The surface this nanobody covers is made of an exposed strand edge, the loops on either side of it and parts of nearby helices. It belongs to a PqqD family protein from Ructibacterium gallinarum.

Target sequence: MENDGSMRRATEERGMALRIKHGFILKEIAGEYYAIPVDESYESFGAMIALNETGAFLWQELETECSVSALQEALVKKYGIEDALAGKAVQGFLDSLREKSLLEGEAR

Starting nanobody: QVQLVESGGGSVQAGGSLRLSCAASGSTFSIVQMGWFRQAPGKEREGVAALATRSGSTYYADSVKGRFTVSLDNAKNTVYLQMNSLKPEDTALYYCAAGRIIRLDGPSPSDYSYWGQGTQVTVSA

Predicted starting complex, target first:
């Protein structure tokens, strides 16, 4: 059986390019960030995705191919936080995306 | 426009079970998340369980994990909340809600546009 407790460790994708599923545009509305589905994602996914500021930043980074380590570095650079804390935040965000089937492991 | 109608509430002794139903009608094609909230007298409304209608992904509050199960019948546009091992502290008015927003850090009432009238669940010791 699949083991949910090892999903963060299953980031064997860390050596692969990751990106957000195509078909969303990111917007700020009234101080909150939303990824709004368009085109085929409107039909297949349908939901707006509410994101906090850090989530919106990571979403933007993932709008192009990006490695796990690149995401961690970007967080450290932007927020000045410890590498371990950035790694934890990236992993949590990626896990959430993976759970909603929003993450692609191949560029383009 | 979406209408939500809950049913299945009632009174039960501690340890018992109830199944709530929430039927959605109207322009339901845009609903992508359905959830259950509850409000006890003098308390704030809290999220209990939620289900993303396309992926089947679920959420449960810590206080109900292992005891409550949310499920969806897509053909009937009906979400269910199976409540087992009920406790007196589960006594509340239970609301069904539906919306187009999925929040990655857990559901919030502000993410839901449509609400049912509520169905009372009373659990006696």
């Amino acid at each position: 059986m699949e083991n949910d407790g090892s999903m963060r460790r299953a980031t064997e994708e860390r050596g692969m390019a990751l990106r957000i599923k195509h078909g969303f545009i990111l917007k700020e509305i009234a101080g909150e960030y939303y990824a709004i589905p368009v085109d085929e994602s409107y039909e297949s996914f349908g939901a707006m995705i509410a994101l906090n500021e850090t989530g919106a930043f990571l979403w933007q980074e993932l709008e192009t191919e990006c490695s796990v380590s690149a995401l961690q570095e970007a967080l450290v650079k932007k927020y000045g936080i410890e590498d371990a804390l950035a790694g934890k935040a990236v992993q949590g965000f990626l896990d959430s995306l993976r759970e909603k089937s929003l993450l692609e492991g191949e560029a383009r | 426009q979406v209408q939500l109608v809950e049913s299945g509430g009632g009174s039960v002794q501690a340890g018992g079970s109830l199944r709530l139903s929430c039927a959605a009608s109207g322009s339901t094609f845009s609903i992508v998340q359905m959830g259950w909230f509850r409000q006890a007298p003098g308390k704030e409304r809290e999220g209990v369980a939620a289900l993303a209608t396309r992926s089947g992904s679920t959420y449960y509050a810590d206080s109900v994990k292992g005891r409550f199960t949310v499920s969806l019948d897509n053909a009937k546009n009906t979400v269910y909340l199976q409540m087992n091992s009920l406790k007196p502290e589960d006594t509340a008015l239970y609301y069904c809600a539906a919306g187009r927003i999925i929040r990655l850090d857990g559901p919030s009432p502000s993410d839901y546009s449509y609400w049912g009238q509520g169905t009372q669940v009373t659990v006696s010791a």

Every structure and change in binding described here comes from a computer model's assessment of predicted interfaces, not from measurement. Residues are numbered sequentially along each chain, without an antibody numbering scheme. Each trial makes replacements in the template, the best design so far, and is compared with it.

Problem 1. What does Leu104Phe, in the binder's CDR3, do to predicted affinity?

Solution. Predicted affinity rises. Leucine lies against the target's Ile49, Leu51, Phe93 and Ser96. Phenylalanine gives up Leu51, keeps the others and reaches Leu97. The larger ring probably fills this mostly hydrophobic site between strand and helix more fully. Phe104 enters the template.

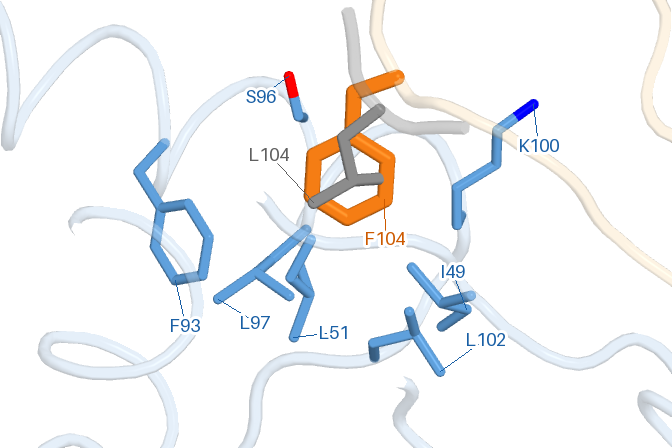
Leu104Phe near the target's Ile49, Leu51, Phe93 and Leu97, with the old side chain gray, the new one orange and target residues blue. Here and below, any dashes link polar atoms that lie close in one sampled model; the text goes by what most predictions agree on, which may be fewer bonds.

Problem 2. How does Ile102Leu, also in CDR3, compare with the template?

Solution. It scores far below. Ile102 touches the target's Phe45, Ala47, Ile49 and Lys100, while its backbone hydrogen-bonds to the backbone of Met48 and Ala50. The leucine variant cannot be placed reliably on the target. Leucine only moves a branch along the side chain, and the contacts do not explain so large an effect.

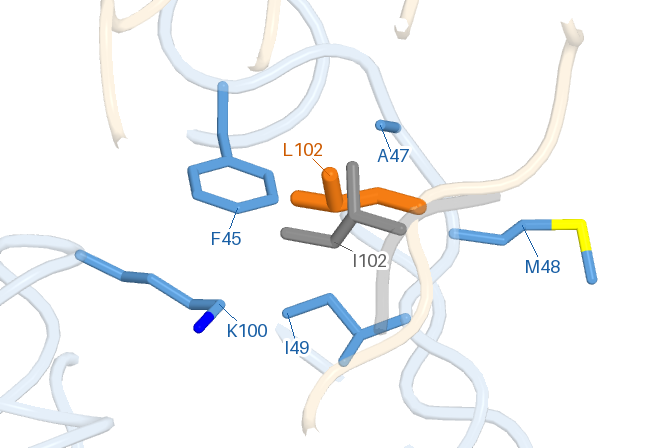
Ile102Leu beside the target's Phe45, Ala47, Ile49 and Lys100.

Problem 3. What follows from Arg103Gln in CDR3?

Solution. This replacement is expected to reduce affinity sharply, and no dependable binding arrangement emerges. Arg103 rests against the target's Ala50. In the starting design it also forms a salt bridge with the target's Glu32, though not in the present template. Glutamine is shorter and neutral, so lost reach or charge may be responsible.

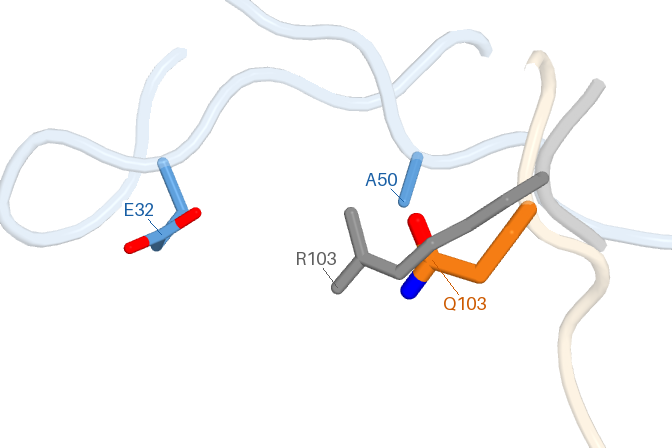
Arg103Gln with the target's Glu32 and Ala50.

Problem 4. What happens when Arg100Leu and Arg103Val are made together in CDR3?

Solution. Predicted affinity falls steeply. In the template, Arg100 shares a backbone hydrogen bond with the target's Met48, and Arg103 contacts Ala50. With both positive side chains exchanged for hydrophobic ones, the binder's position becomes uncertain. The loss cannot be assigned to either replacement alone.

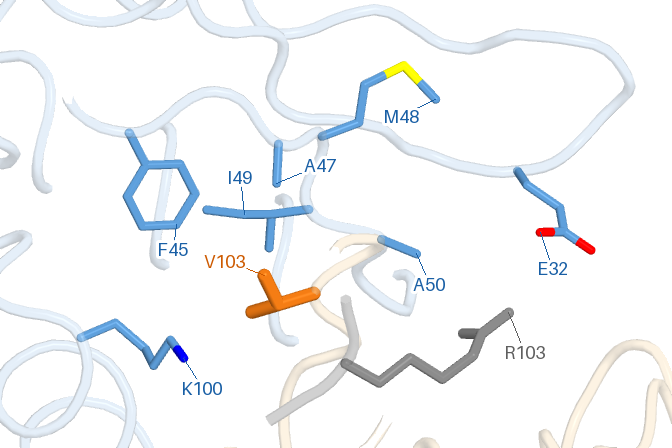
Arg103Val, with target residues including Glu32, Met48 and Ala50.

Problem 5. What is the effect of Ile101Ala in CDR3?

Solution. It is computed to be strongly unfavorable. Ile101 lies against the target's Tyr34 and Ala50, both on strands, whereas the alanine variant has no trustworthy placement. A methyl group probably covers too little of this surface, and alanine also lacks isoleucine's preference for an extended backbone.

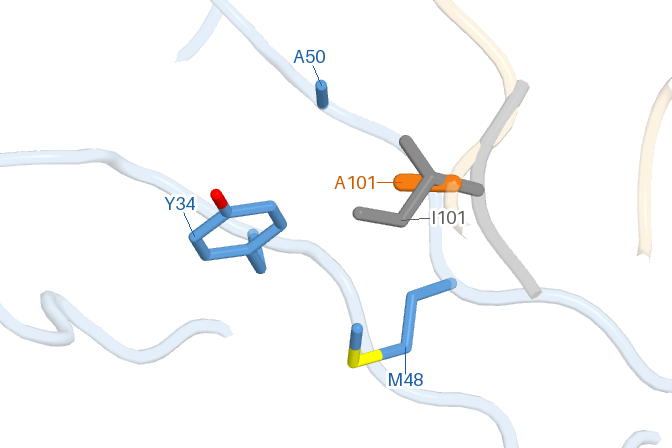
Ile101Ala near the target's Tyr34, Met48 and Ala50.

Problem 6. How does the binder fare with Val32Ser in CDR1 and Phe104Leu in CDR3?

Solution. Predicted affinity is essentially unchanged. Val32 touches the target's loop residues Gly46 and Ala47, while the smaller serine touches only Ala47. Leu104 regains the target's Leu51 and loses Leu97. Since leucine scored below phenylalanine in trial 1, serine may be compensating, but it is not tested alone. The template stays as it is.

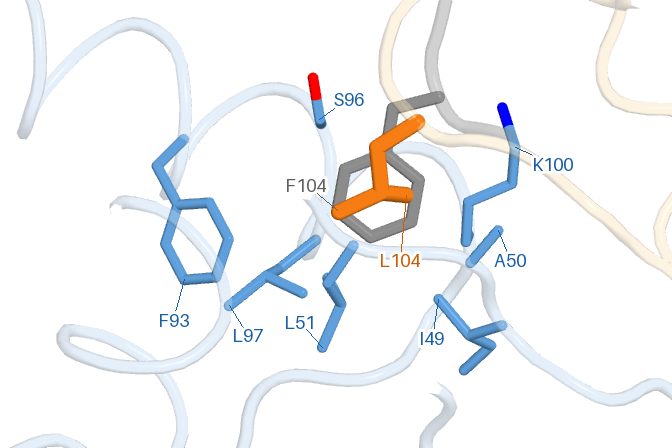
Phe104Leu among the target's Ile49, Leu51, Phe93 and Leu97.

Problem 7. Where does Arg54Val, in CDR2, stand against the template?

Solution. It scores well below, and the modelled complex is unreliable. Arg54 hydrogen-bonds to the backbone of the target's Tyr42, in a short helical stretch. Arginine's long side chain can donate to a backbone carbonyl some distance away. Valine has neither the length nor a side-chain donor, which may account for the loss.

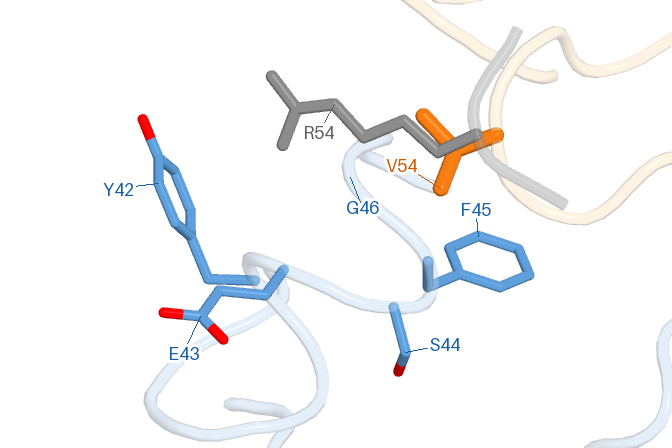
Arg54Val beside the target's Tyr42, Glu43 and Phe45.

Problem 8. What does Arg100Pro do in CDR3?

Solution. Predicted affinity drops a long way, with no convincing fit to the target. Arg100 binds the target's Met48 backbone to backbone. Proline lacks an amide hydrogen and restricts the chain's angles, so it may disturb this strand pairing. Loss of the arginine side chain, shared with trial 4, could also matter.

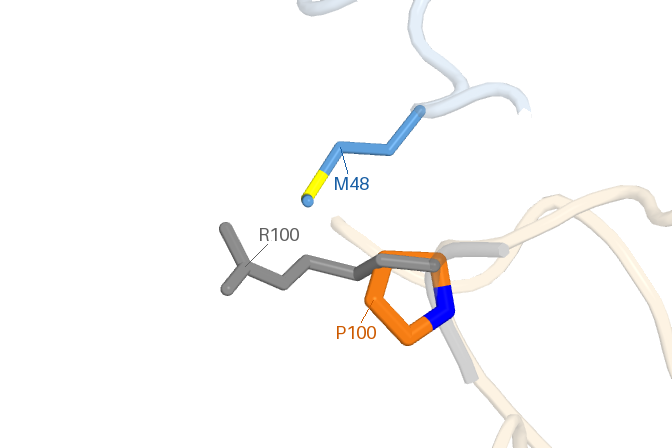
Arg100Pro next to the target's Met48.

Problem 9. What comes of combining Arg103Gly and Phe104Tyr in CDR3?

Solution. The pair is expected to reduce affinity greatly and leaves the binding geometry unresolved. The template's Arg103 meets the target's Ala50, and Phe104 meets Ile49, Phe93, Ser96 and Leu97. Glycine may loosen the loop, and tyrosine would bring a hydroxyl into a largely nonpolar site. Their effects cannot be separated here.

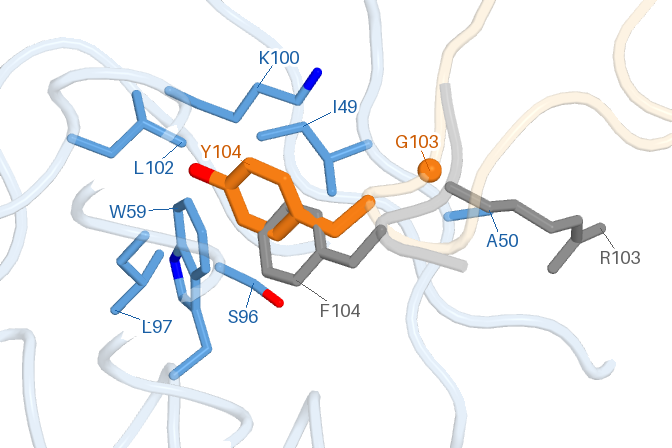
The Arg103Gly and Phe104Tyr variant laid onto the earlier design's pose, near the target's Ile49, Ala50, Trp59 and Leu97.

Problem 10. How does Arg54Ser in CDR2 affect the prediction?

Solution. It is computed to be highly unfavorable. Arginine's hydrogen bond to the backbone of the target's Tyr42 gives way to a complex too uncertain to interpret. Serine can donate a hydrogen bond, unlike valine, but it is short and neutral, so polarity alone seems insufficient.

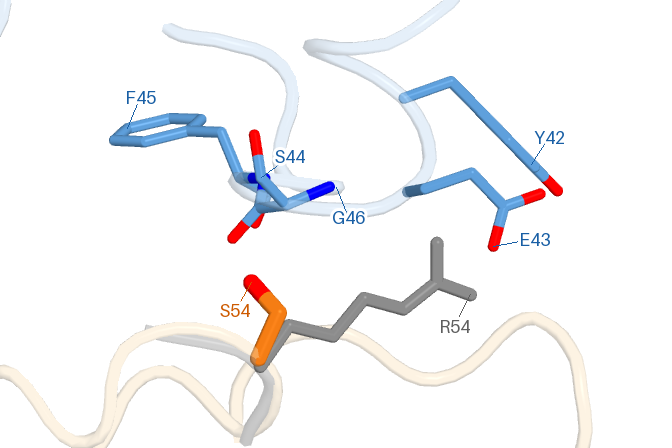
The Arg54Ser variant laid onto the earlier design's pose, beside the target's Tyr42, Glu43 and Phe45.

Problem 11. What is the result of Val32Thr in CDR1?

Solution. This replacement is expected to enhance affinity. Threonine has nearly valine's shape, with a hydroxyl in place of a methyl, and keeps the contacts with the target's Gly46 and Ala47. Elsewhere, the binder's Ile101 loses touch with the target's Ala50. A slightly polar group may suit the exposed loop backbone, but the contacts do not explain the gain. Thr32 is carried forward.

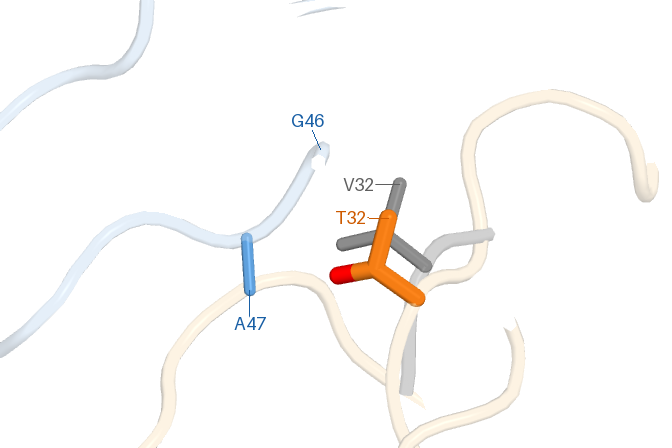
Val32Thr against the target's Gly46 and Ala47.

Problem 12. How does Arg54Asn in CDR2 compare with the template?

Solution. It scores far below. In this template, Arg54 hydrogen-bonds to the backbone of the target's Tyr42 and Glu43 and lies against Gly46. The asparagine variant cannot be positioned with any assurance. Together with valine and serine, it suggests that this site needs arginine's length, its charge or both.

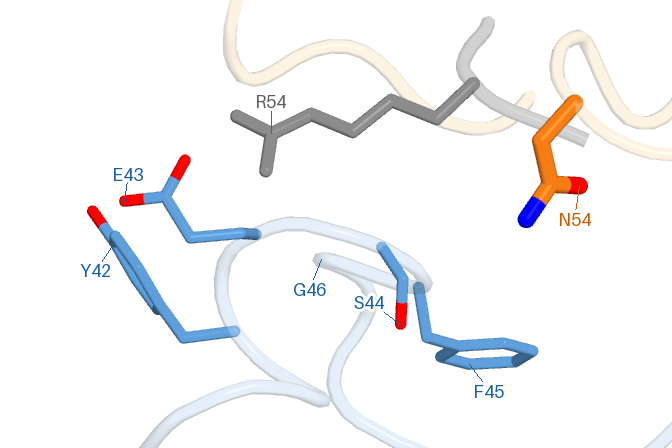
Arg54Asn near the target's Tyr42, Glu43 and Gly46.

Problem 13. What happens with Ser57Leu in CDR2 and Arg103Ala in CDR3?

Solution. Predicted affinity falls sharply, and no credible interface is found. Ser57 hydrogen-bonds to the target's Lys100, while Arg103 here forms a salt bridge with Glu32 and touches Ala50. Neither new side chain can make those polar interactions. Trial 3 suggests that losing Arg103 could be enough, so this says little about Leu57.

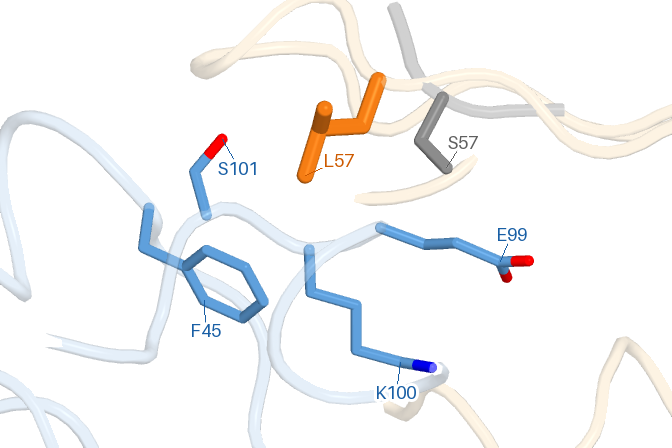
Ser57Leu near the target's Phe45, Glu99 and Lys100.

Problem 14. What does Arg103Ile in CDR3 do on its own?

Solution. It is computed to be very unfavorable, again without a reliable placement. Isoleucine might cover the target's Ala50 as arginine does, but it cannot pair with Glu32. Since neutral polar and hydrophobic substitutes both fare poorly, a long, positive side chain appears to matter, even though the salt bridge comes and goes between models.

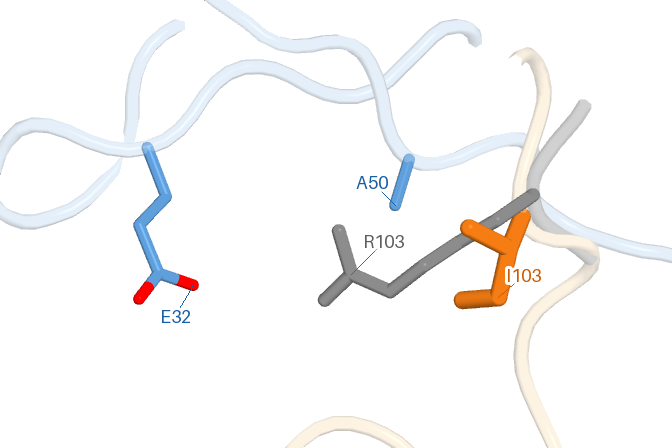
Arg103Ile with the target's Glu32 and Ala50.

Problem 15. What is the effect of Phe104Asp in CDR3?

Solution. It is expected to reduce affinity severely. Phenylalanine nestles among the target's Ile49, Phe93, Ser96 and Leu97, whereas the aspartate variant has no well-defined place on the target. Aspartate would leave much of the site empty and bury a charge among nonpolar groups, probably at a high cost in lost hydration.

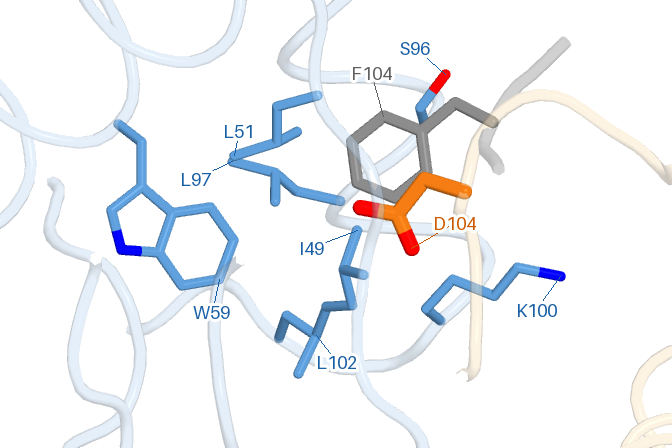
The Phe104Asp variant laid onto the earlier design's pose, near the target's Ile49, Leu51 and Leu97.

Problem 16. How does Ile102Leu in CDR3 fare on the current template?

Solution. Predicted affinity rises greatly. Leucine keeps the backbone hydrogen bonds with the target's Met48 and Ala50 and the contacts with Ile49 and Lys100, but loses Phe45 and Ala47. The binder's Phe104 gains the target's Leu51, Lys100 and Leu102, while the binder's Arg103 leaves Ala50. The shifted branch may let Phe104 settle more snugly.

The same replacement scored far below the template in trial 2, and the two templates differ only by Val32Thr. The contacts do not explain the reversal, which may reflect either a dependence on position 32 or variability in the prediction. The binder's Leu102 joins the template.

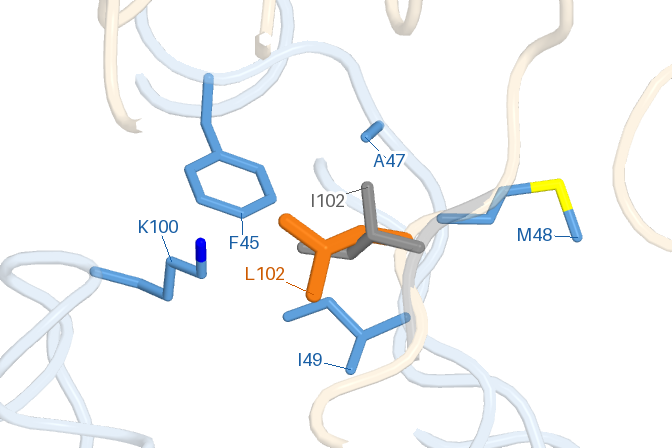
Ile102Leu beside the target's Phe45, Met48, Ile49 and Lys100.

Problem 17. What follows from Ser57Tyr in CDR2 together with Asp105Tyr in CDR3?

Solution. The pair scores above the template. Ser57 now only grazes the target's Glu99 and Lys100, whereas tyrosine rests against both, plausibly along their aliphatic stems. Asp105 has no lasting contact, and Tyr105 lightly brushes the target's Asn52, Ala89, Gly92, Phe93 and Ser96.

Elsewhere, the binder's Ser55 and Leu102 pick up the target's Phe45, and Arg103 returns to Ala50, while Phe104 loses the target's Leu102. Broader coverage of the helical surface may explain the gain, but neither tyrosine can be credited alone. Both are kept.

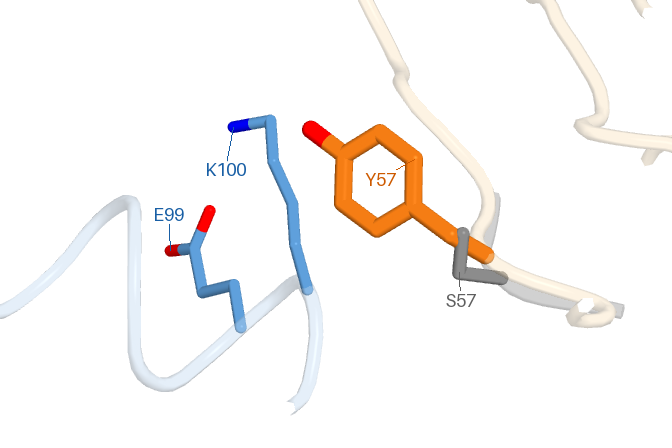
Ser57Tyr against the target's Glu99 and Lys100.

Problem 18. What does Phe104Leu in CDR3 do in this setting?

Solution. Predicted affinity falls markedly. Phe104 contacts the target's Ile49, Leu51, Phe93, Ser96, Leu97 and Lys100, and its backbone hydrogen-bonds to Ala50, Ser96 and Lys100. Leucine loses Ile49 and Leu97 along with the bonds to Ala50 and Ser96, although the binder's Tyr57 gains a hydrogen bond to the target's Lys100. As trial 1 also suggests, the ring seems to fill the site better, and here it may help hold the backbone in place too.

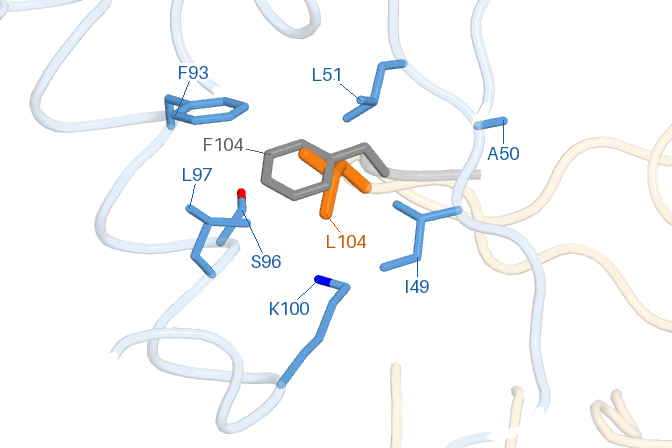
Phe104Leu among the target's Ile49, Ala50, Phe93 and Leu97.

Problem 19. How does Phe104Ile in CDR3 compare with the template?

Solution. It is computed to be unfavorable, though less so than leucine. Isoleucine also loses the target's Ile49 and Leu97, but it retains the backbone hydrogen bonds to Ala50, Ser96 and Lys100, and the binder's Tyr105 settles against the target's Phe93. The preserved bonds may soften the loss, while the missing hydrophobic contacts probably keep it below phenylalanine. Phe104 stays.

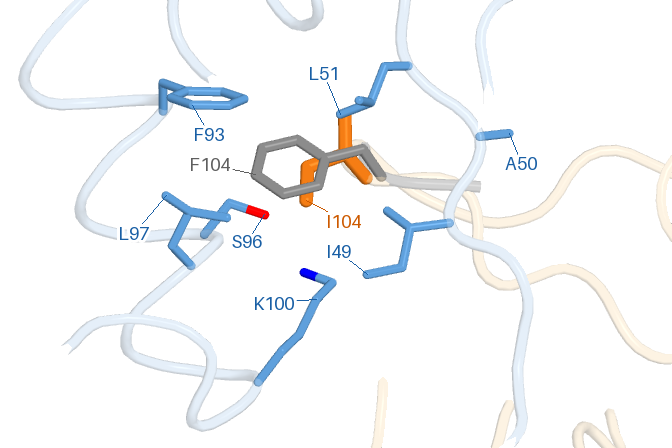
Phe104Ile among the target's Ile49, Leu51, Phe93 and Leu97.

The best design overall comes from trial 17 and carries Val32Thr, Ser57Tyr, Ile102Leu, Leu104Phe and Asp105Tyr. Its predicted affinity is far above that of the starting nanobody, and its interface is modelled with confidence.

Final nanobody: QVQLVESGGGSVQAGGSLRLSCAASGSTFSITQMGWFRQAPGKEREGVAALATRSGYTYYADSVKGRFTVSLDNAKNTVYLQMNSLKPEDTALYYCAAGRILRFYGPSPSDYSYWGQGTQVTVSA

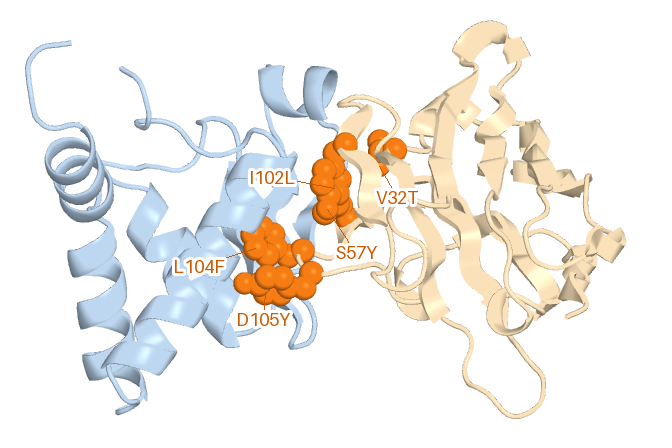
The whole final complex, with the target pale blue, the binder pale orange and the side chains that differ from the start as orange spheres.

For this target, the predictions favor a CDR3 whose backbone pairs with the target's Met48 and Ala50 through binder positions 100, 102 and 104. Position 104 does best with phenylalanine, which fills the hydrophobic site around the target's Ile49, Leu51, Phe93 and Leu97. Position 101 appears to need a sizeable nonpolar side chain against the target's Tyr34. Position 102 suits a branched hydrophobic residue, with leucine preferred only in the design carrying Thr32.

Around this core, the predictions favor arginine at binder position 54, reaching the target's backbone near Tyr42, and at 103, beside the target's Ala50 and Glu32. Threonine suits position 32 against the target's Gly46 and Ala47. Tyrosines at 57 and 105 are favored as a pair, with Tyr57 making the firmer contact, on the target's Glu99 and Lys100.

The changes to avoid, by these predictions, are shorter neutral residues at binder positions 54 and 103, proline at 100, alanine at 101, and aspartate or a smaller aliphatic side chain at 104.